The surface this nanobody covered, on an Rrf2 family transcriptional regulator, was made of helices and their adjoining loops. It offered a patch of aromatic and aliphatic side chains, exposed backbone groups, and both acidic and basic residues. Every structure and every effect on binding described here was computed, not measured.

Target sequence: MRLTSFTDYGLRALMRMASVPERAFSTAEIADEFGISRNHLNKVVQRLARHGFVATRRGAGGGAILALPASEIGLGDLVRLLEQDQALVECFSPDGACCVTPVCRLKGKLYAAEAAFLAELDRSTLADVALPAPAPAVA

Starting nanobody: QVQLVESGGGLVQPRGSLRLSCAASGFTGPPYYMSWYRQAPGKEREMVSTIVIYTDTINYSDSVKGRFTISRDNAKNTVYLHMNSLKPEDTAVYYCNALGRGQNPWGQGTQVTVSS

In silico complex, binder last:
Amino acid sequence: MRLTSFTDYGLRALMRMASVPERAFSTAEIADEFGISRNHLNKVVQRLARHGFVATRRGAGGGAILALPASEIGLGDLVRLLEQDQALVECFSPDGACCVTPVCRLKGKLYAAEAAFLAELDRSTLADVALPAPAPAVA
Amino acid sequence: QVQLVESGGGLVQPRGSLRLSCAASGFTGPPYYMSWYRQAPGKEREMVSTIVIYTDTINYSDSVKGRFTISRDNAKNTVYLHMNSLKPEDTAVYYCNALGRGQNPWGQGTQVTVSS
């Protein structure tokens, strides 16, 4: 299974926020750290805020901060959220009952593999993969 | 096991009102959020409203803003969708969804029909 860049960027941003949970991080500084588009990261942060993983502030001194403890955030649930709009197209059959064709069997196996992938991630939290705290800013 | 049960659907006249309920059971702790989706015949399932449990942040799709209100009852693990000023375009099966604690359940849906 291959994660989208949207999910990759979301996980990286959350791992940085988890490094100092009480600190707000600007999207500019996170985008600069990981070399990603600020526009792309803003969309990721908006998704995370809409679903309650981060809180955002407007204006000068604004940024994103974790909205709940990193130990409460399951990695599998983050991937479920961030990949949700990357729809896995379910098998569509006119009769709706065909699960004995080779195509239906393959999709069944892939669905089970995806479930196993997510179940393994469910064993870990964001706290388990938090980045080290960044170096103090030079005054 | 984890279950979501929708109720409150039915037939209603245009500009009428309806209240849907979604009762959650079997979670080992609160989910991160609960959502309402709908699917009209021949269309893809679309998000209607989401409530974030940890922060009470609420989001609506543009098509229902100002007409629908989501709320919850903490004591009953229940989320409500108050639908006002209903239009024929709101006719769909309405589904409840939640995410959290390694679970992403869907309800079986409740039919809402707005007849002209």

Residues are numbered sequentially along each chain, not by an antibody scheme. At the start, the binder's CDR1 loop lay against target His51, Phe53, Leu68 and Leu81, its CDR2 ran from target Arg50 toward Glu72, and its CDR3 gathered around target Asp77. Each trial made substitutions in the incumbent, the best binder so far, and was compared with it.

Trial 1 changed glycine 100 to proline and arginine 101 to asparagine, both in CDR3. The glycine had grazed target Asp77, while the arginine had formed a salt bridge with target Glu72 and a backbone hydrogen bond to Asp77. Computed binding went down, and no reliable pose emerged. Losing a positive charge beside acidic residues may have hurt, as may proline's constraint on the loop.

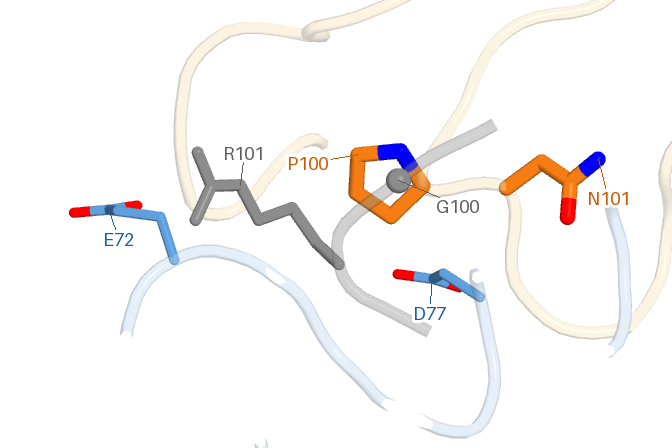
Arginine 101 to asparagine and glycine 100 to proline, overlaid on the incumbent's pose near target Glu72 and Asp77, with old side chains gray, new ones orange and target residues blue. Throughout, dashed lines are the polar contacts of just the one model drawn; a bond that most other predictions lack is treated as absent in the text.

Trial 2 combined tyrosine 33 to glycine, asparagine 97 to lysine and glycine 102 to leucine. The tyrosine had packed against target His51 and Leu81, the asparagine had brushed Gln84, and the glycine's backbone had hydrogen-bonded to Asp77. The variant underperformed in silico. Its placement was uncertain, but removing the ring plausibly left a hydrophobic patch uncovered.

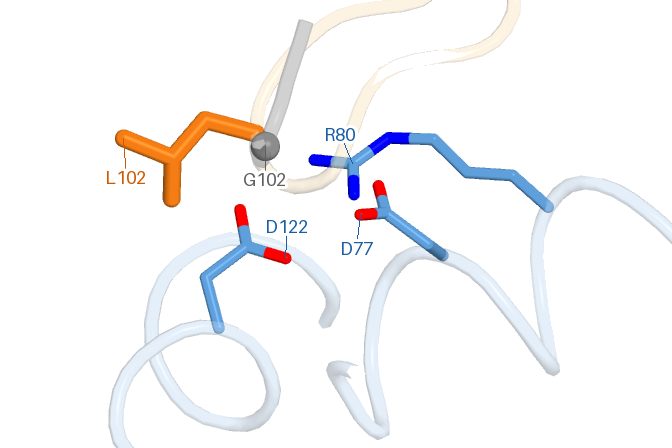
Glycine 102 to leucine, overlaid on the incumbent's pose near target Asp77, Arg80 and Asp122.

In trial 3, asparagine 59 went to leucine and glycine 102 to glutamate. The asparagine, in CDR2, had hydrogen-bonded to the backbone of target Arg50, and the glycine to target Asp77. Predicted affinity decreased, with no dependable model of the complex. Leucine's side chain cannot hydrogen-bond, and glutamate may have been repelled by the target's aspartates.

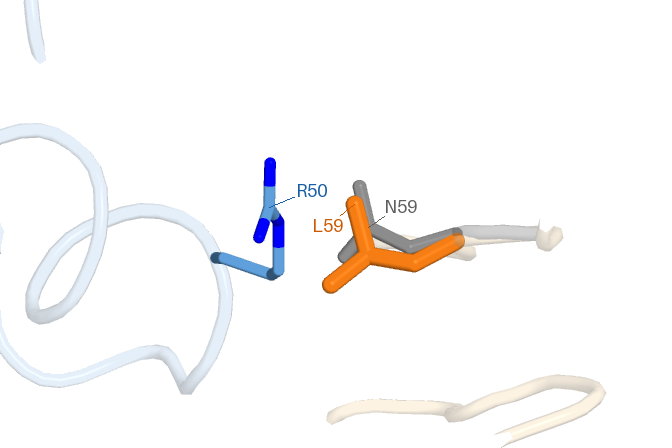
Asparagine 59 to leucine, overlaid on the incumbent's pose beside target Arg50.

Trial 4 tried tyrosine 33 to proline with glycine 102 to histidine, altering the ring against target His51 and Leu81 and the residue bonded to Asp77. It ranked worse and could not be placed with confidence. Proline probably could not cover the same surface, and histidine may have crowded CDR3.

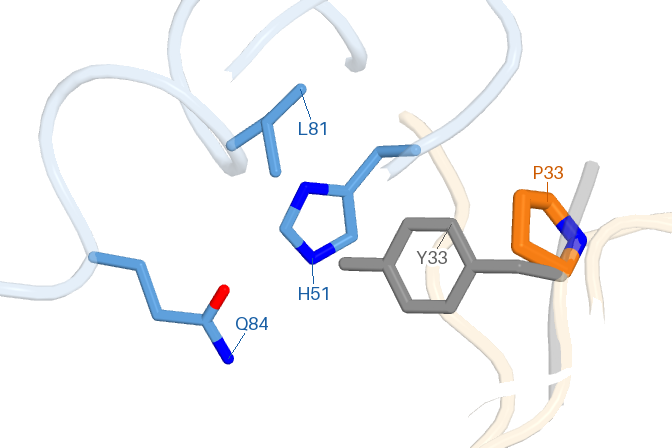
Tyrosine 33 to proline, overlaid on the incumbent's pose near target His51, Leu81 and Gln84.

Trial 5 paired threonine 57 to glutamate with glycine 102 to serine. The threonine had no steady contact, and the glycine had only its backbone bond to target Asp77. Computed binding went up sharply, making this the incumbent. Ser102 kept that bond and also packed against and hydrogen-bonded to target Asp122, while binder Glu57 stayed off the target.

Elsewhere, binder Tyr33 gained target Phe53, and framework Tyr37 gained a hydrogen bond to target His51 and packing on Gln84. Binder Val52 lost target His51, Tyr54 its bond to target Glu72, and Arg101 its backbone bond to target Asp77. A small hydroxyl side chain reaching a carboxylate is an appealing explanation for the gain, although serine was not tested alone.

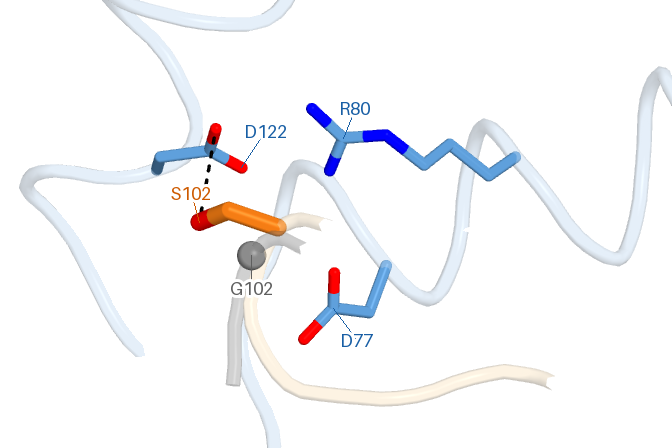
Glycine 102 to serine, with target Asp77, Arg80 and Asp122.

Trial 6 made three substitutions: tyrosine 54 to arginine, glycine 100 to proline and serine 102 to glycine. The tyrosine had packed on target Leu68 and hydrogen-bonded to the Gly52 backbone, the glycine had skimmed Asp77, and the serine had held Asp77 and Asp122. Predicted affinity decreased steeply, and the pose became unreliable. Giving up both a packing ring and the link to Asp122 could account for this, as could the proline.

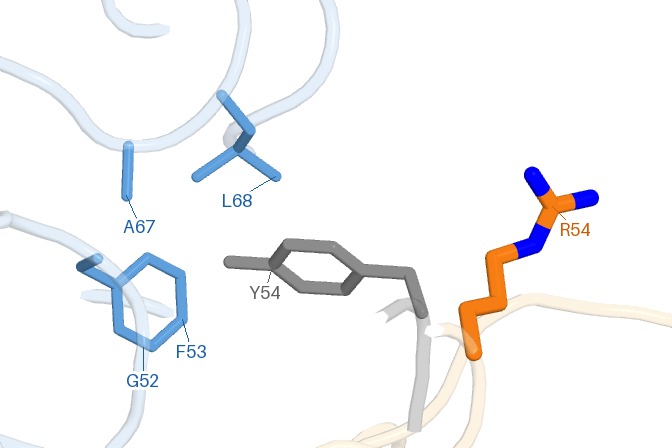
Tyrosine 54 to arginine, overlaid on the incumbent's pose near target Gly52, Phe53 and Leu68.

Trial 7 brought glycine 29 to serine, tyrosine 33 to phenylalanine and isoleucine 58 to lysine. Only the tyrosine had steady contacts, with target His51, Phe53 and Leu81. The variant outperformed the incumbent in silico and replaced it. Phe33 kept the same partners, and the other new residues made no lasting contact. Binder Val52 regained target His51, while binder Tyr37 lost its bond to that histidine. The hydroxyl at position 33 thus seemed dispensable, but the contacts did not reveal which substitution helped.

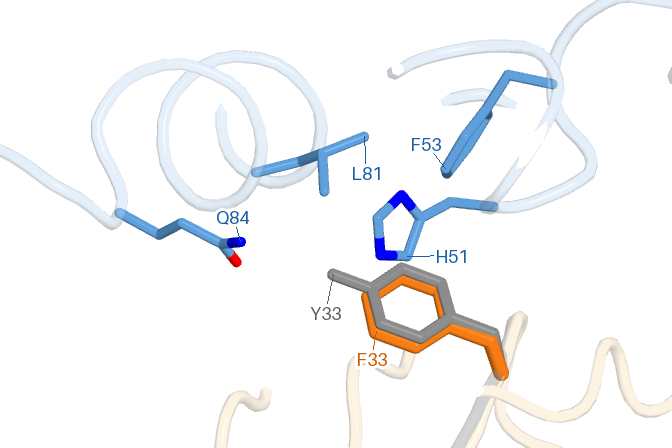
Tyrosine 33 to phenylalanine, with target His51, Phe53, Leu81 and Gln84.

Trial 8 changed phenylalanine 33 to methionine and tyrosine 54 to leucine. The first ring had rested on target His51, Phe53 and Leu81; the second had lain on Gly52 and Leu68, bonding to the Gly52 backbone. This pair ranked far worse, with no trustworthy pose. Both replacements were hydrophobic, suggesting that a flat ring mattered at one or both sites.

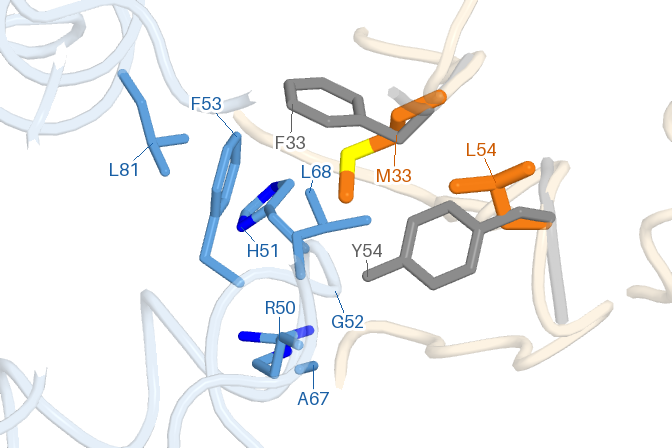
Tyrosine 54 to leucine and phenylalanine 33 to methionine, overlaid on the incumbent's pose near target His51, Gly52, Phe53 and Leu68.

In trial 9, tyrosine 54 went to tryptophan and serine 102 to alanine. The tyrosine had engaged target Gly52 and Leu68, and the serine had bonded to Asp77 through its backbone and packed on Asp122. Computed binding was essentially unchanged, so the incumbent stayed. Trp54 kept Leu68 but not Gly52, Ala102 preserved both of serine's contacts, and binder Thr50 lost target His51. Small size may therefore have mattered more than the hydroxyl at position 102.

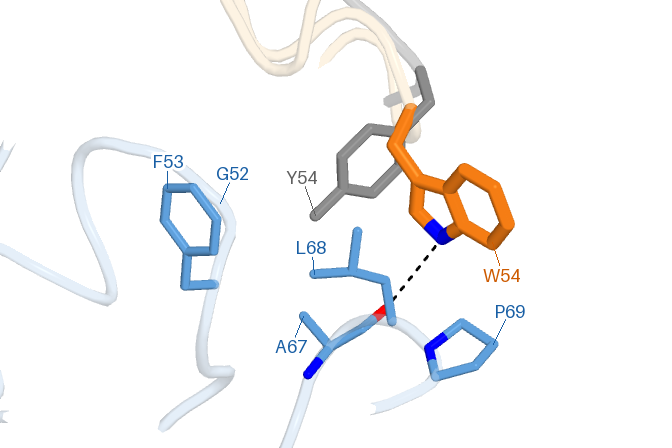
Tyrosine 54 to tryptophan, with target Gly52, Phe53, Ala67 and Leu68.

Trial 10 substituted glycine 100 to asparagine and arginine 101 to glutamate. The glycine had grazed target Asp77, and the arginine by then only skirted target Ser71, Glu72, Gly74, Asp77 and Thr125. Predicted affinity fell a long way, and no convincing complex formed. Charge acts over a distance, so reversing it near acidic residues could have been costly even without close contact.

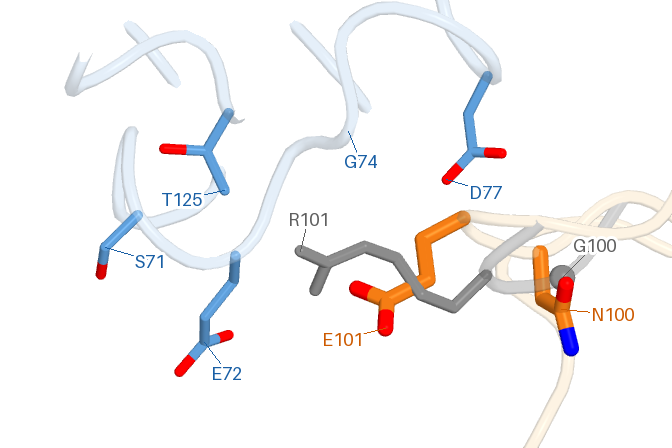
Arginine 101 to glutamate and glycine 100 to asparagine, overlaid on the incumbent's pose near target Glu72 and Asp77.

Trial 11 took threonine 55 to asparagine and glycine 100 to alanine. The threonine had no steady partner, and the glycine lay lightly against target Asp77. The design ranked better and became the incumbent. Binder Asn55 stayed clear of the target and Ala100 only brushed Asp77, so the contacts did not explain the gain. Alanine may have steadied the loop by limiting backbone freedom.

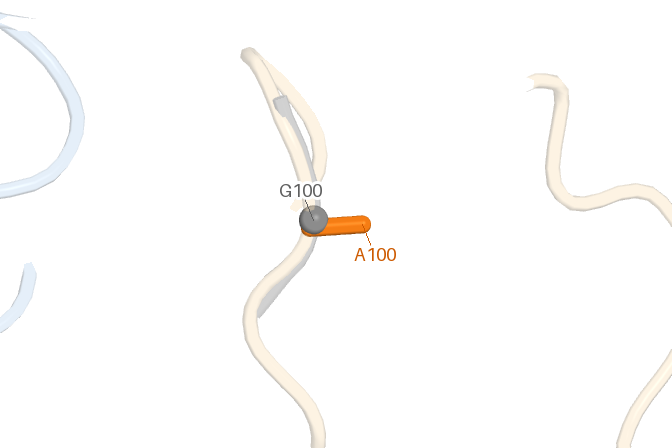
Glycine 100 to alanine, with no target residue close enough to be drawn.

Trial 12 joined tyrosine 54 to tryptophan with asparagine 104 to serine. The tyrosine had contacted target Gly52 and Leu68, and the asparagine had packed on target Arg80. Computed binding went down. Trp54 again kept only Leu68, and Ser104 scarcely reached Arg80, although binder Leu99 gained target Phe53 and binder Arg101 formed a salt bridge with target Asp77. Since tryptophan had been tolerated in trial 9, suspicion fell on the shorter serine, though the backgrounds differed.

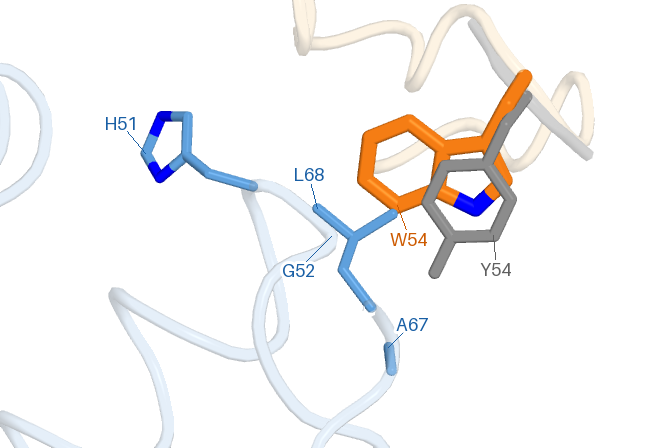
Tyrosine 54 to tryptophan, with target His51, Gly52, Ala67 and Leu68.

Trial 13 tested tyrosine 54 to glutamine and leucine 99 to arginine. The tyrosine had covered target Gly52 and Leu68, and the leucine had packed against target Asp77 and Arg80. The variant underperformed badly in silico, leaving its pose unresolved. Glutamine offered no ring for Leu68, and arginine might have crowded the site or been repelled by Arg80.

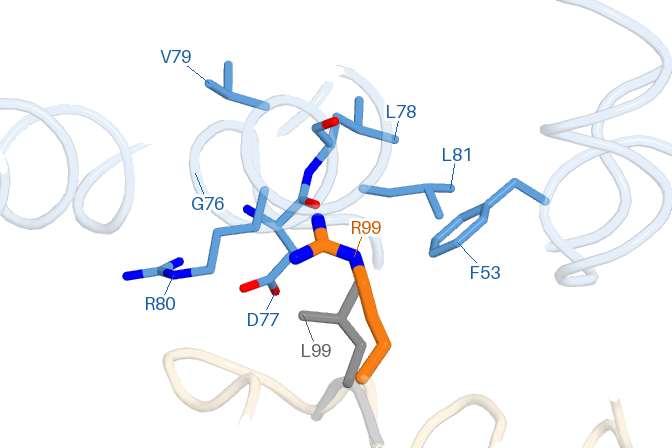
Leucine 99 to arginine, overlaid on the incumbent's pose near target Phe53, Asp77, Arg80 and Leu81.

Trial 14 combined tyrosine 32 to leucine, valine 52 to methionine and leucine 99 to arginine. The tyrosine had packed on target Phe53, Leu68 and Asp77, hydrogen-bonding to Asp77 and the backbones of Glu72 and Gly74. The valine had touched target His51 and Gly52, and the leucine Asp77 and Arg80. Predicted affinity decreased greatly, without a credible pose. Losing the tyrosine's polar network was a likely contributor, though neither other substitution could be cleared.

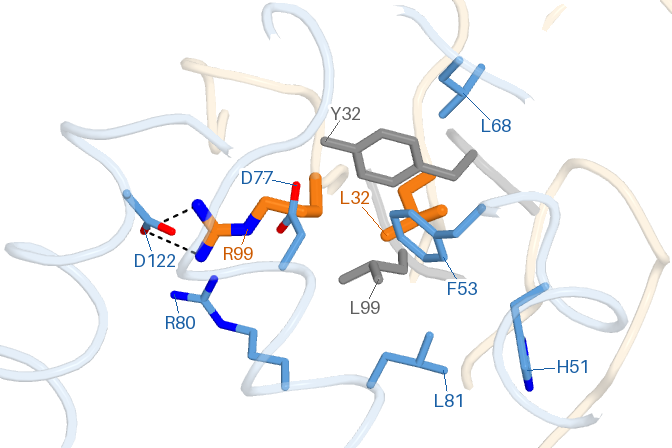
Tyrosine 32 to leucine and leucine 99 to arginine, with target Phe53, Leu68, Asp77 and Arg80.

Trial 15 changed tyrosine 32 to valine, valine 52 to histidine and asparagine 59 to glutamine. These positions had supplied, respectively, the network around target Asp77, packing on His51 and Gly52, and packing and a backbone bond at Arg50. The result ranked far worse and had no reliable placement. Valine lacked tyrosine's reach and hydroxyl, and the larger CDR2 residues may have fitted poorly.

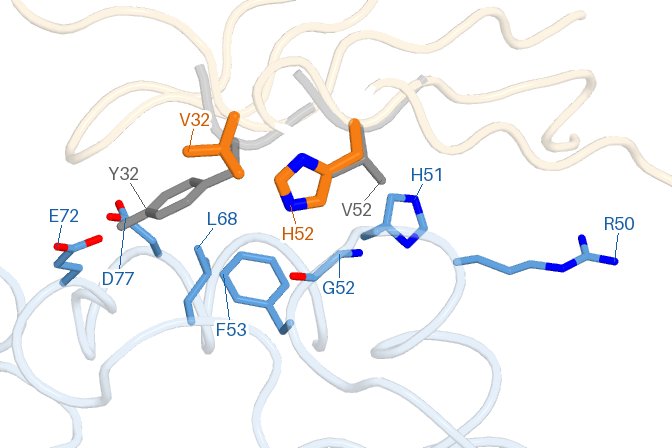
Tyrosine 32 to valine and valine 52 to histidine, overlaid on the incumbent's pose near target His51, Gly52, Phe53 and Asp77.

In trial 16, tyrosine 32 went to leucine and arginine 101 to aspartate. The tyrosine had linked target Phe53 and Leu68 to the polar groups around Asp77, and the arginine had rested on target Gly74. Computed binding dropped heavily, and the pose was doubtful. Lost hydrogen bonds and a negative charge near target Glu72 and Asp77 were both plausible causes.

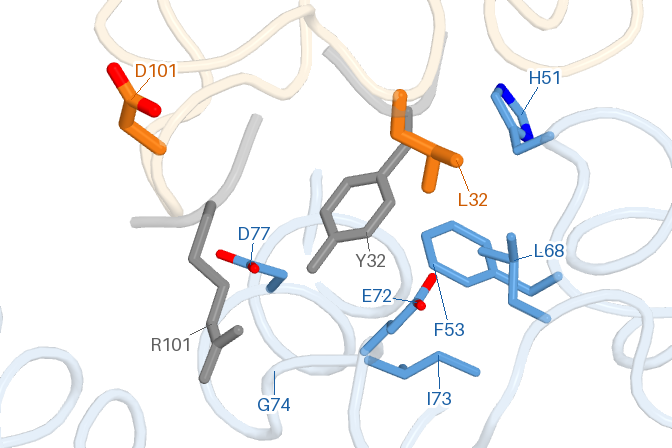
Tyrosine 32 to leucine and arginine 101 to aspartate, overlaid on the incumbent's pose near target Leu68, Glu72, Gly74 and Asp77.

Trial 17 paired phenylalanine 33 to valine with asparagine 104 to arginine. The ring had packed on target His51, Phe53 and Leu81, and the asparagine on target Arg80. In silico the variant underperformed by a wide margin, yielding no dependable complex. Valine was probably too small for the patch, and the new arginine may have repelled Arg80.

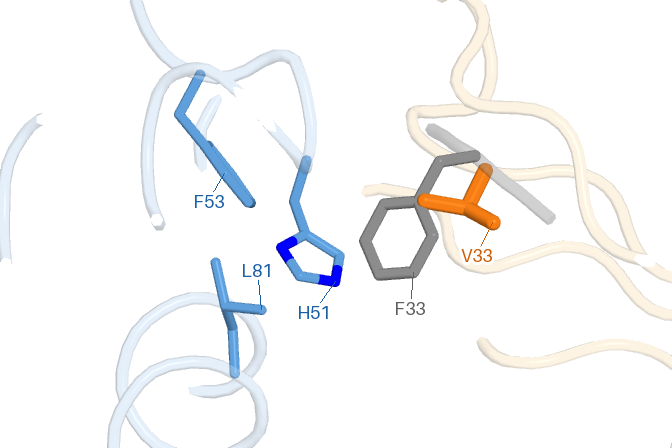
Phenylalanine 33 to valine, overlaid on the incumbent's pose near target His51, Phe53 and Leu81.

The best design was the one from trial 11, which ranked far better than the start and had a confidently predicted interface. It carried Ser29, Phe33, Asn55, Glu57, Lys58, Ala100 and Ser102.

Final nanobody: QVQLVESGGGLVQPRGSLRLSCAASGFTSPPYFMSWYRQAPGKEREMVSTIVIYNDEKNYSDSVKGRFTISRDNAKNTVYLHMNSLKPEDTAVYYCNALARSQNPWGQGTQVTVSS

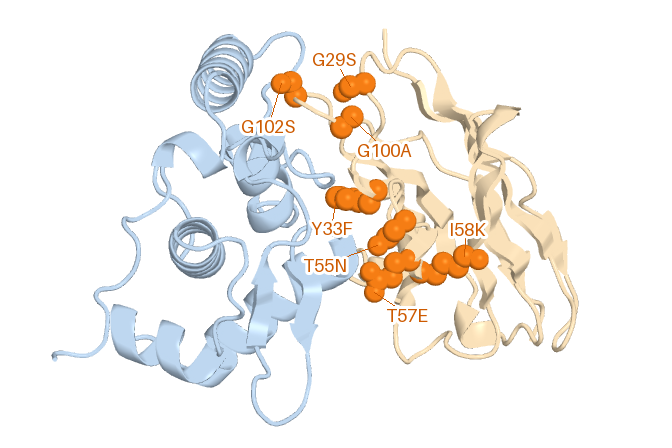
The whole final complex, with the target pale blue, the binder pale orange and side chains that differ from the start as orange spheres.

Although no substitution was tested alone, the predictions favored a consistent pattern, led by three aromatic positions in the binder. Tyr32 combined packing on target Phe53 and Leu68 with hydrogen bonds around Asp77, Phe33 covered target His51, Phe53 and Leu81, and Tyr54 lay on target Gly52 and Leu68, where tryptophan was tolerated in one pairing. Binder Val52 and Asn59 held the target's Arg50 to Gly52 stretch, supported by binder Met47, Thr50 and Tyr60, while binder Tyr37 bonded to target Gln84.

In CDR3, the predictions favored Leu99 and Asn104 against target Arg80, alanine at 100, arginine at 101 near the acidic residues, and a small serine or alanine at 102 between target Asp77 and Asp122. They argued against non-aromatic residues at binder positions 32, 33 and 54, proline at 100, acids at 101, bulky or acidic side chains at 102, and arginine at 99 or 104.